The site on this PPOX class F420-dependent oxidoreductase from Kineococcus terrestris posed a problem of mixed chemistry. A leucine-rich helical surface lay beside a short strand and an exposed tryptophan, with charged side chains scattered among them. A binder had to cover the greasy parts while accommodating polar groups that are costly to bury.

Target sequence: MATDHPEPGERASRGPGDADFDRLAAARYVLLTTFRRDGTPVATPVWTVVDGDRLLVLTGAASGKVKRLRREPRVLLAPCRARGQRTGTDVEGRAHLLPADVGPAVLQGLADRYRLQFHALRLGEGLLRRLRRAPAPQEAFLELRVTGGAG

The starting design was a 64-residue minibinder that met the site with two helices and their connecting loop: NNLSTKEQIIILKMAKMGVKMKFFLDFGDNGTEEQFKEFEKTSKDFEKVIKKAEKEFKKEEEKQ

Predicted complex (target, then binder):
Amino acid sequence: MATDHPEPGERASRGPGDADFDRLAAARYVLLTTFRRDGTPVATPVWTVVDGDRLLVLTGAASGKVKRLRREPRVLLAPCRARGQRTGTDVEGRAHLLPADVGPAVLQGLADRYRLQFHALRLGEGLLRRLRRAPAPQEAFLELRVTGGAG
Amino acid sequence: NNLSTKEQIIILKMAKMGVKMKFFLDFGDNGTEEQFKEFEKTSKDFEKVIKKAEKEFKKEEEKQ
């Protein structure tokens, strides 16, 4: 019991990109850049939930992001404002689709972090779907990992 | 199940805000003109429904 507090500075064993990950995890919004087949970048802001050494994202299963990531999982990640204006530099990362069974945890984390914004977004999607008589869209979940940038 | 007219207006205004946030999550500032036009149409559709609900709420107040 006398030794259960950590030593100051014990983060020295962290791998490359830990500072980049911490910066992204602290940002309220992350700009996720995916790439078209011809290499054209497409940058969109995402909401994130921190899960250990990765960020979790909700998106639409039919979205352009998911289509692009199935072919090319390399991404750029940057902190940004709500509309996608970068507030820091891009770092290299990878994004992968997760199985649907992570969905409840991702949705709960988004609800906890974004609170009224999350509920407004879900409400807007639901009401727009009813106004347009559209089927419920399928959801997809992503993990984002920093791969160490610099090179 | 039965929401008051005032509650319906609040929900509709929240939904409109949600649609705006969804647009920027999908496209950021990089939307095409066609995507922006569709967003504007969607926003106007919500405005019509909100104005209708606000008119109904004002009628209800005048009856009291």

All structures and effects described here came from computer prediction, with nothing measured at the bench. Each trial mutated the parent sequence, meaning the best design up to that point, and was compared with it.

## Trial 1: T42W

Predicted affinity fell with T42W. In the binder's second helix, T42 had rested against target L128 and hydrogen-bonded to target R132. The variant could not be placed reliably, perhaps because tryptophan was too large to fill that role.

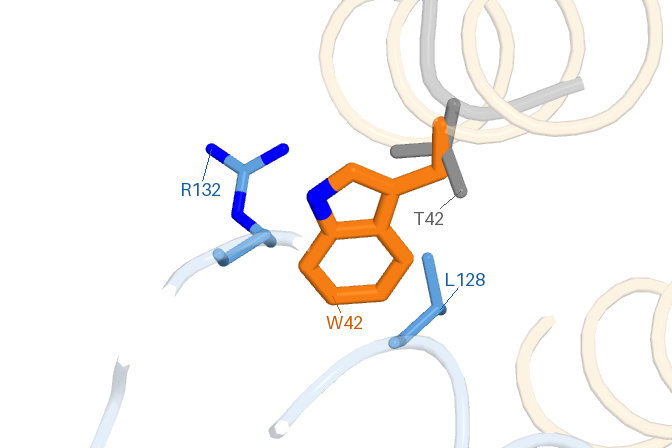
T42W beside target L128 and R132, with the old side chain in gray, the new one in orange and target residues in blue. Throughout, dashed lines are the polar contacts of just the one model drawn; some don't hold up in repeat predictions, and the text doesn't count them.

## Trial 2: K22F

Next came K22F, which tended to worsen modelled binding. This first-helix lysine had lain against target L121 and formed a salt bridge with target E125. Phenylalanine kept the hydrophobic character of the lysine's stem but offered no charge, which may explain the loss. Its bound arrangement was uncertain.

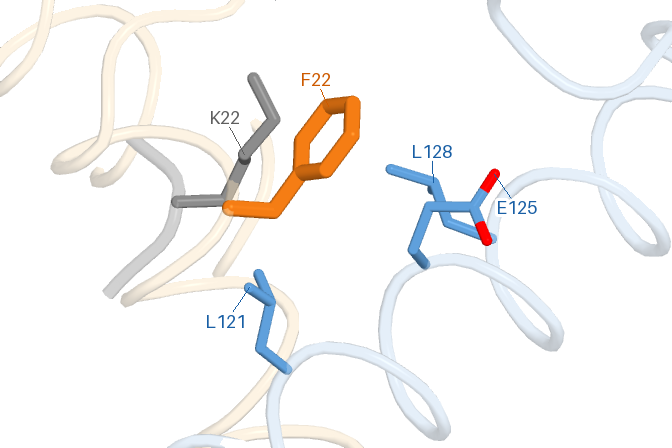
K22F with target L121, E125 and L128.

## Trial 3: D26Y, D29N and K41F

The D26Y, D29N and K41F variant was predicted to bind far less strongly. Binder D26 had grazed target T44 and K65, loop residue D29 had paired with target R83, and K41 had sat near the like charge of target R132. Removing that possible repulsion came with losing a salt bridge and adding aromatic bulk. No dependable complex emerged, and the effects could not be separated.

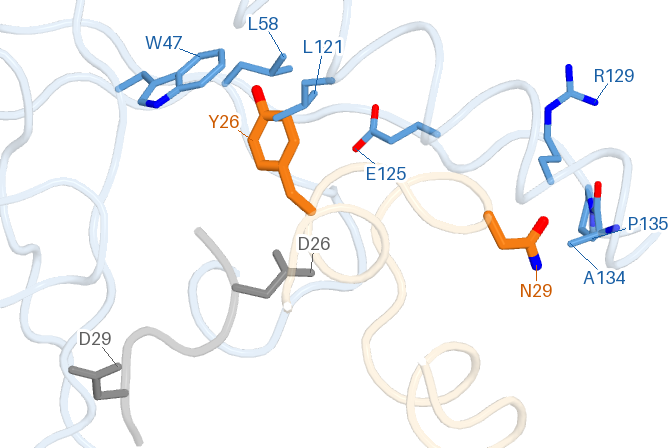
D26Y and D29N laid onto the earlier design's pose, with target residues including W47, L58, L121 and E125.

## Trial 4: D26E and V49E

With D26E and V49E in place, the binder outperformed the parent sequence in the prediction, and both were kept. E26 only brushed target T44 and K65, as the aspartate had, while position 49 in the second helix made no lasting contact before or after. The contacts did not explain the gain, although glutamate generally suits a helix better than either residue it replaced.

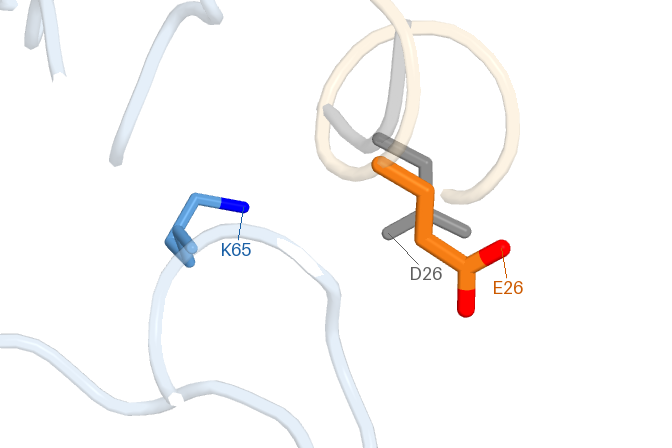
D26E near target K65.

## Trial 5: F24I

Introducing F24I improved predicted binding, and it was carried forward. Near the end of the first helix, the phenylalanine had leaned on target R83. Isoleucine held that contact and also reached target P45, suggesting that a compact, branched side chain fitted better between the proline ring and the arginine's stem.

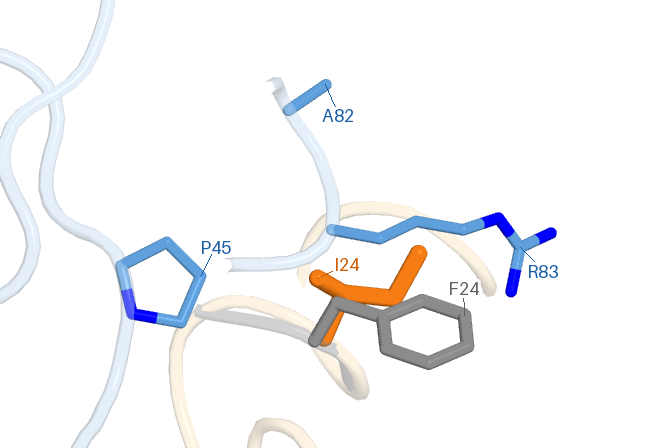
F24I with target P45, A82 and R83.

## Trial 6: F27N

Computed affinity dropped sharply with F27N, and the binder's position became unclear. F27 had made only glancing contact with target A43 and T44, too little to account for the loss. The ring may have supported the binder's own fold where the first helix met the loop.

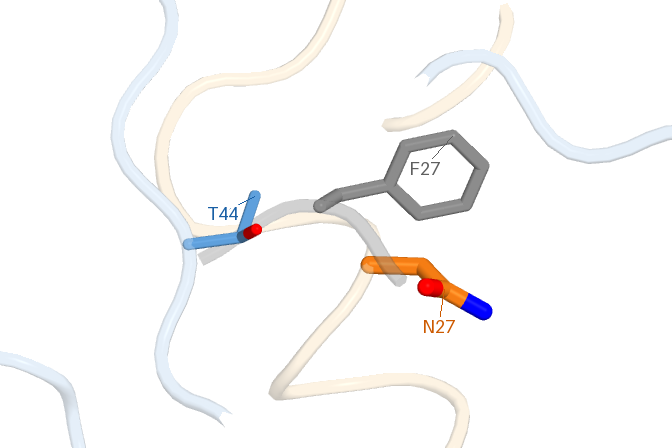
F27N laid onto the earlier design's pose, near target T44.

## Trial 7: I11Y and E26R

The pairing of I11Y and E26R made modelled binding much worse, with no trustworthy placement. Binder I11 had touched target L123, and E26 had skimmed target T44 and S63 through K65. Tyrosine may have crowded the leucine, or arginine may have been repelled by the lysine, but neither was tested alone.

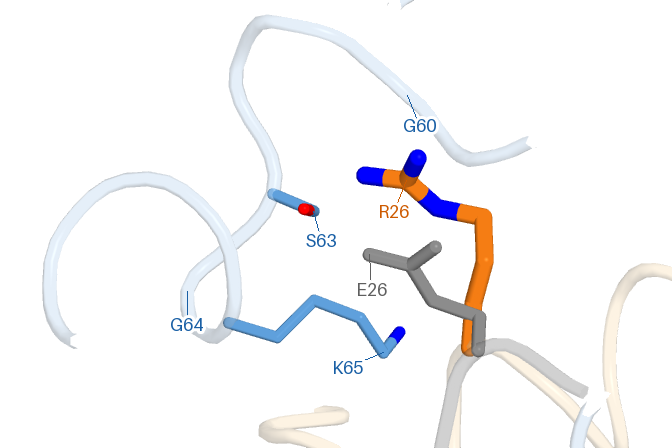
E26R with target G60, S63, G64 and K65.

## Trial 8: G18Q, D29Q and F46M

The G18Q, D29Q and F46M variant was expected to bind far more weakly. Binder G18 had lain lightly against target A120 and L121, D29 now only grazed target R83, and F46 had covered target L127 and L131. Adding a side chain where the helices met, or losing the aromatic ring, could have spoiled the fit. The modelled complex was too uncertain to say.

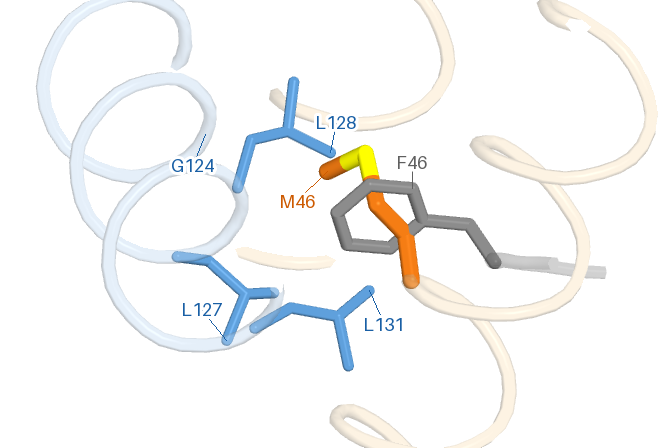
F46M with target G124, L127, L128 and L131.

## Trial 9: F27N and T42I

Carrying F27N and T42I, the binder fell far behind the parent sequence in predicted binding. N27 still grazed target A43 and T44, but I42 lost the threonine's contact with target L128 and its hydrogen bond to target R132. Binder K22 also left target L121, and binder N30 stopped packing against target V42. Since F27N had been very costly alone, the share due to T42I was unknown.

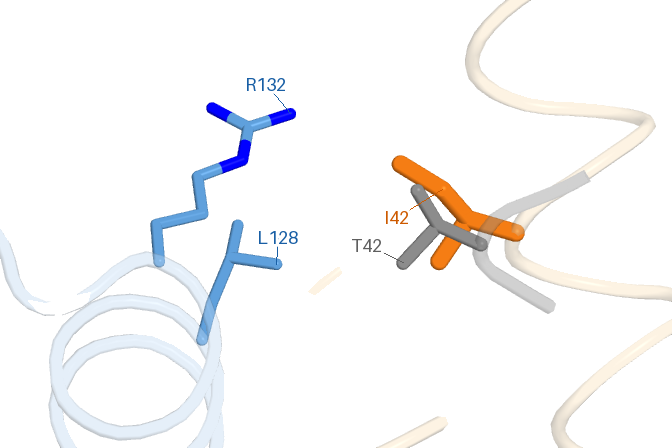
T42I with target L128 and R132.

## Trial 10: M21I

Substituting M21I strengthened modelled binding, and it joined the parent sequence. The methionine, in the first helix, had touched target W47, Q117, A120 and L121. Isoleucine gave up A120 and kept the rest, so the gain did not come from wider coverage. A less flexible hydrophobic side chain may have settled more easily beside the tryptophan.

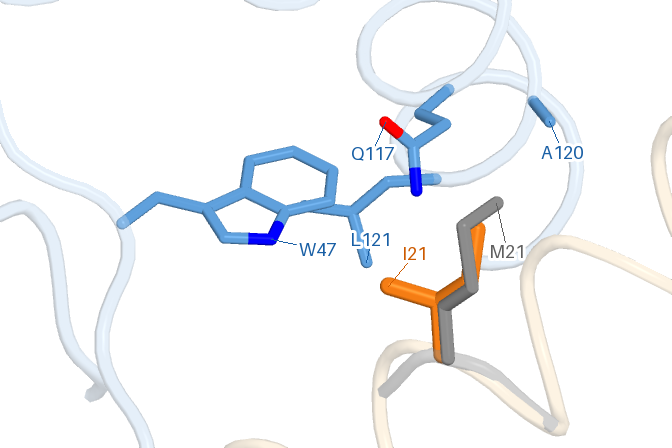
M21I with target W47, Q117, A120 and L121.

## Trial 11: M14F

Predicted affinity declined with M14F. Both side chains at this first-helix position met target L116, H119, A120 and L123, so the contacts gave no clear cause. Flexible methionine may have followed that surface better than a flat ring.

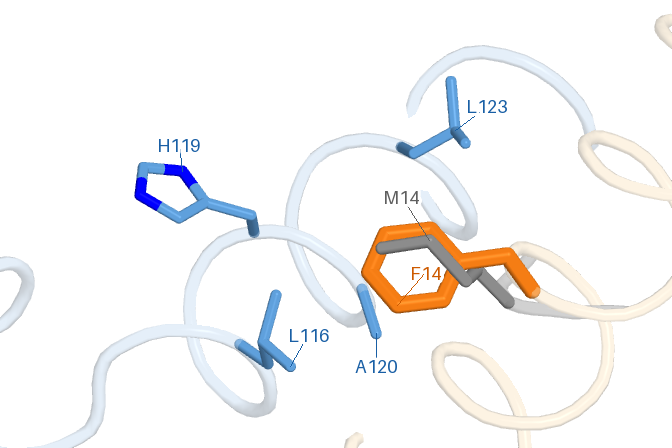
M14F with target L116, H119, A120 and L123.

## Trial 12: L25Y, E26R and G28Y

Together, L25Y, E26R and G28Y greatly worsened computed binding and left the docking unresolved. Binder L25 had nestled against target V46 and W47, with a backbone hydrogen bond to target K65. Binder E26 had brushed target T44 and K65, and G28 had brushed target T44 and P45. Every mutation added bulk around the target's strand, making crowding plausible, though none could be singled out.

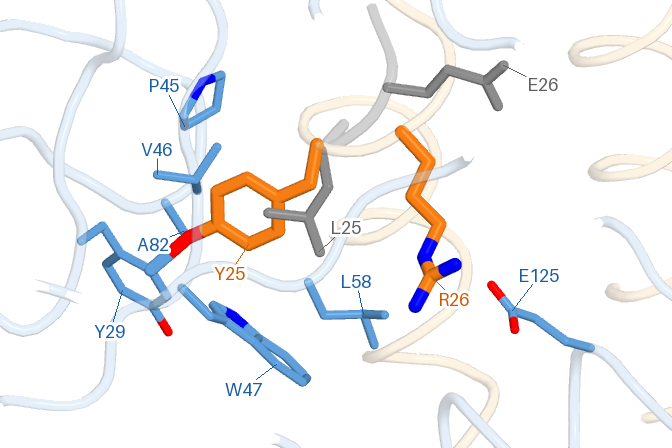
L25Y and E26R with target residues including P45, V46 and W47.

## Trial 13: I11A

The I11A variant was predicted to bind about as strongly as the parent sequence, and it was not adopted here. Alanine exchanged the isoleucine's firm contact with target L123 for light touches on target L123 and L127. That packing apparently contributed little.

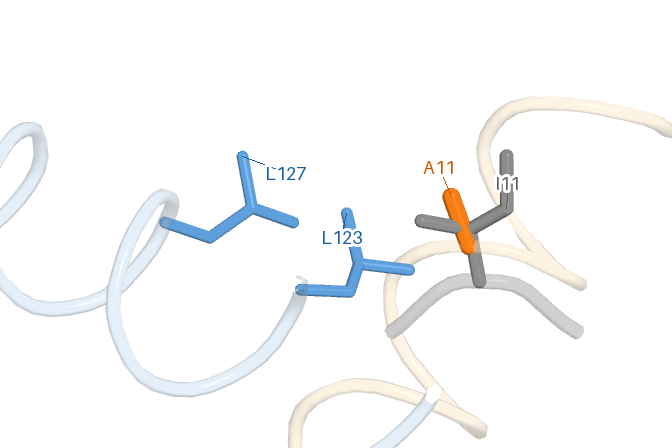
I11A with target L123 and L127.

## Trial 14: A15Y

With A15Y, the binder badly underperformed the parent sequence in the prediction, and no convincing complex formed. The alanine had sat directly against target L123 and L127. A tyrosine probably needed more room than the facing helices allowed.

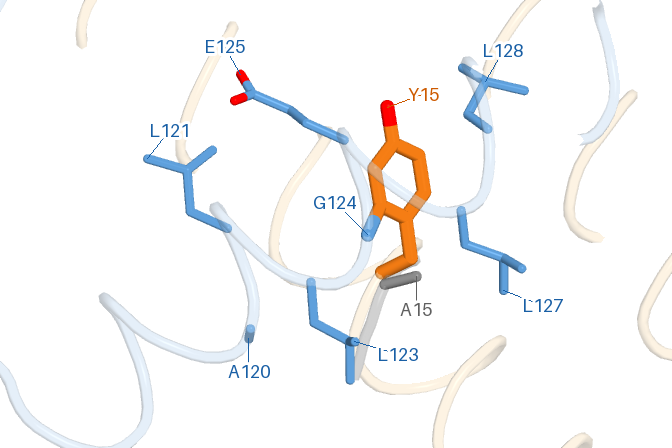
A15Y with the target helix, including L123, G124 and L127.

## Trial 15: I11A, A15G and K41Q

Introducing I11A, A15G and K41Q improved predicted binding, and all were kept. A11 again touched target L123 and L127 lightly. G15 skimmed target A120, L123, G124 and L127 in place of the alanine's firmer packing. Q41 grazed target R132, where K41 had by then had no persistent contact, and binder E49 gained contact with target L131.

Smaller side chains may have let the helices settle together, consistent with the tyrosine result at position 15. I11A had been neutral alone, but neither of the other mutations was isolated.

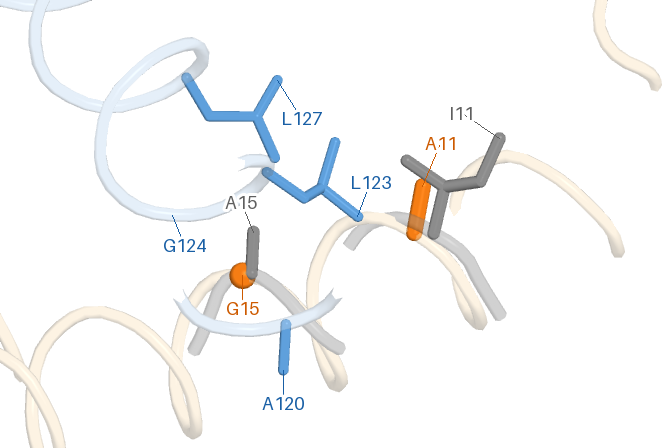
A15G and I11A with target A120, L123, G124 and L127.

## Trial 16: V19I, G31A and S43M

Computed affinity rose with V19I, G31A and S43M, which were all retained. Binder I19 lay over target G124 and L128, as valine had, while positions 31 and 43 remained away from the interface. Binder K20 moved away from the like charge of target R83, and binder I21 lost contact with target L121. Fuller packing, less repulsion or a steadier fold could each have contributed.

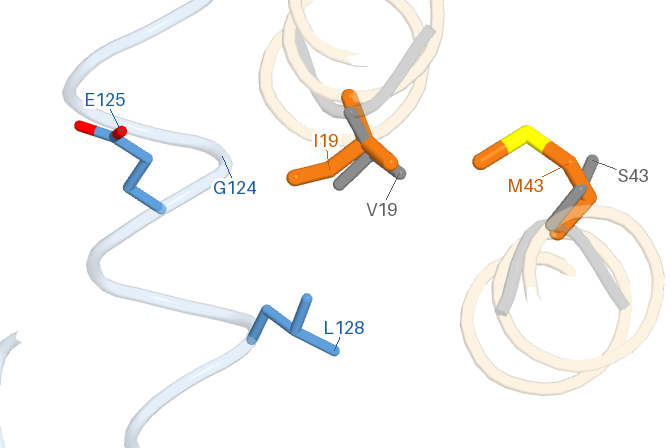
V19I and S43M with target G124, E125 and L128.

## Trial 17: I21K

The mutation I21K severely weakened modelled binding and left no reliable placement. Isoleucine had pressed against target W47 and Q117. Lysine probably brought a charge into a sheltered spot that suited the nonpolar methionine and isoleucine.

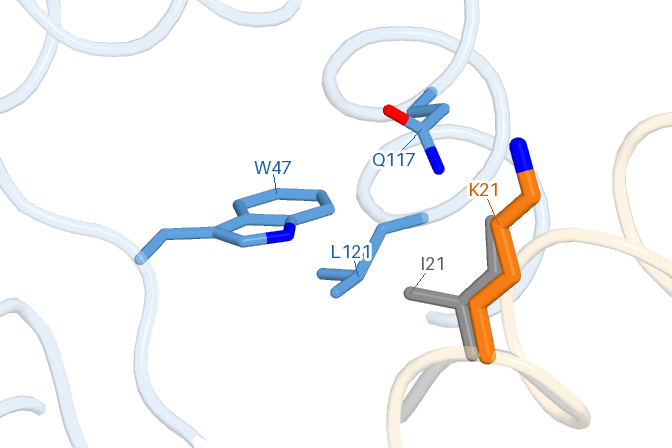
I21K laid onto the earlier design's pose, with target W47, Q117 and L121.

## Trial 18: I24F and N30D

The I24F and N30D variant was expected to bind less strongly. Position 24 touched target R83 either way, though the reversion undid an earlier gain. In the loop, N30 had packed against target V42 and hydrogen-bonded to the backbone of target A43. Aspartate, which lacks the amide's hydrogen-bond donor, lost that bond and only grazed target R36, V42 and A43. Either mutation could have been responsible.

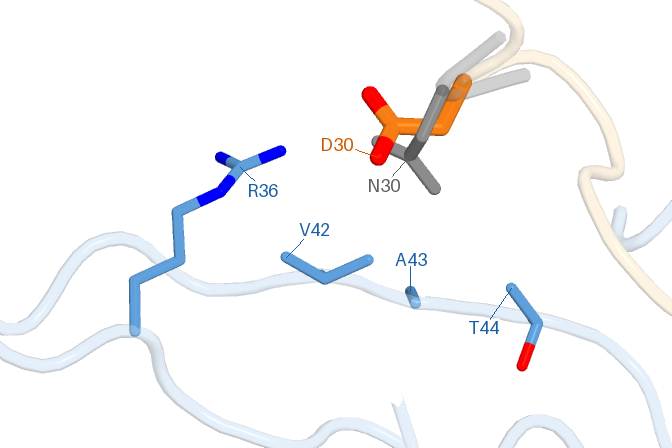
N30D with target R36, V42, A43 and T44.

## What the target wanted

The best design came from trial 16, with a confidently modelled interface and far better predicted binding than the start. It carried I11A, A15G, V19I, M21I, F24I, D26E, G31A, K41Q, S43M and V49E.

Final sequence: NNLSTKEQIIALKMGKMGIKIKFILEFGDNATEEQFKEFEQTMKDFEKEIKKAEKEFKKEEEKQ

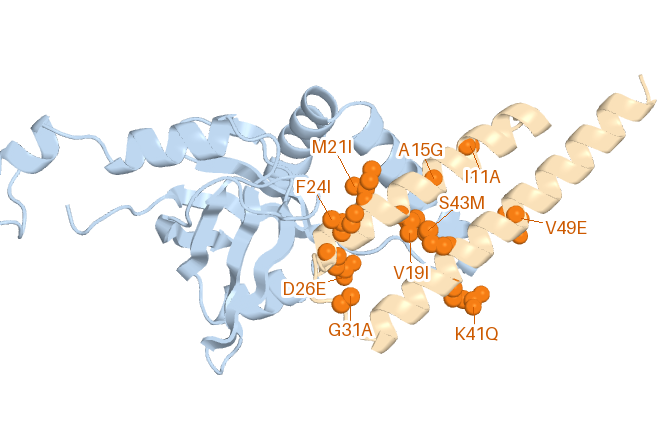
The final complex, with the target in pale blue, the binder in pale orange and side chains that differ from the start as orange spheres.

The predictions favored closely fitted hydrophobic side chains. Along the target's helical surface, these were binder M14 against target L116, A120 and L123, binder I19 over target G124 and L128, and binder F46 against target L127, L128 and L131. Binder I21 and L25 met target W47, and binder I24 leaned on target R83. Position 15 appeared to need a very small residue, while 11 tolerated alanine.

Polar partners completed the modelled interface: binder K22 with target E125, binder T42 and D45 with target R132, and binder N30 with the backbone of target A43. The roles of D45, I19, L25, N30 and F46 were never tested by single mutations.

The predictions disfavored aromatic rings at binder positions 14, 15, 22, 24 and 42, lysine at 21, and asparagine in place of F27. Arginine at 26 was also suspect, though it appeared only alongside other mutations.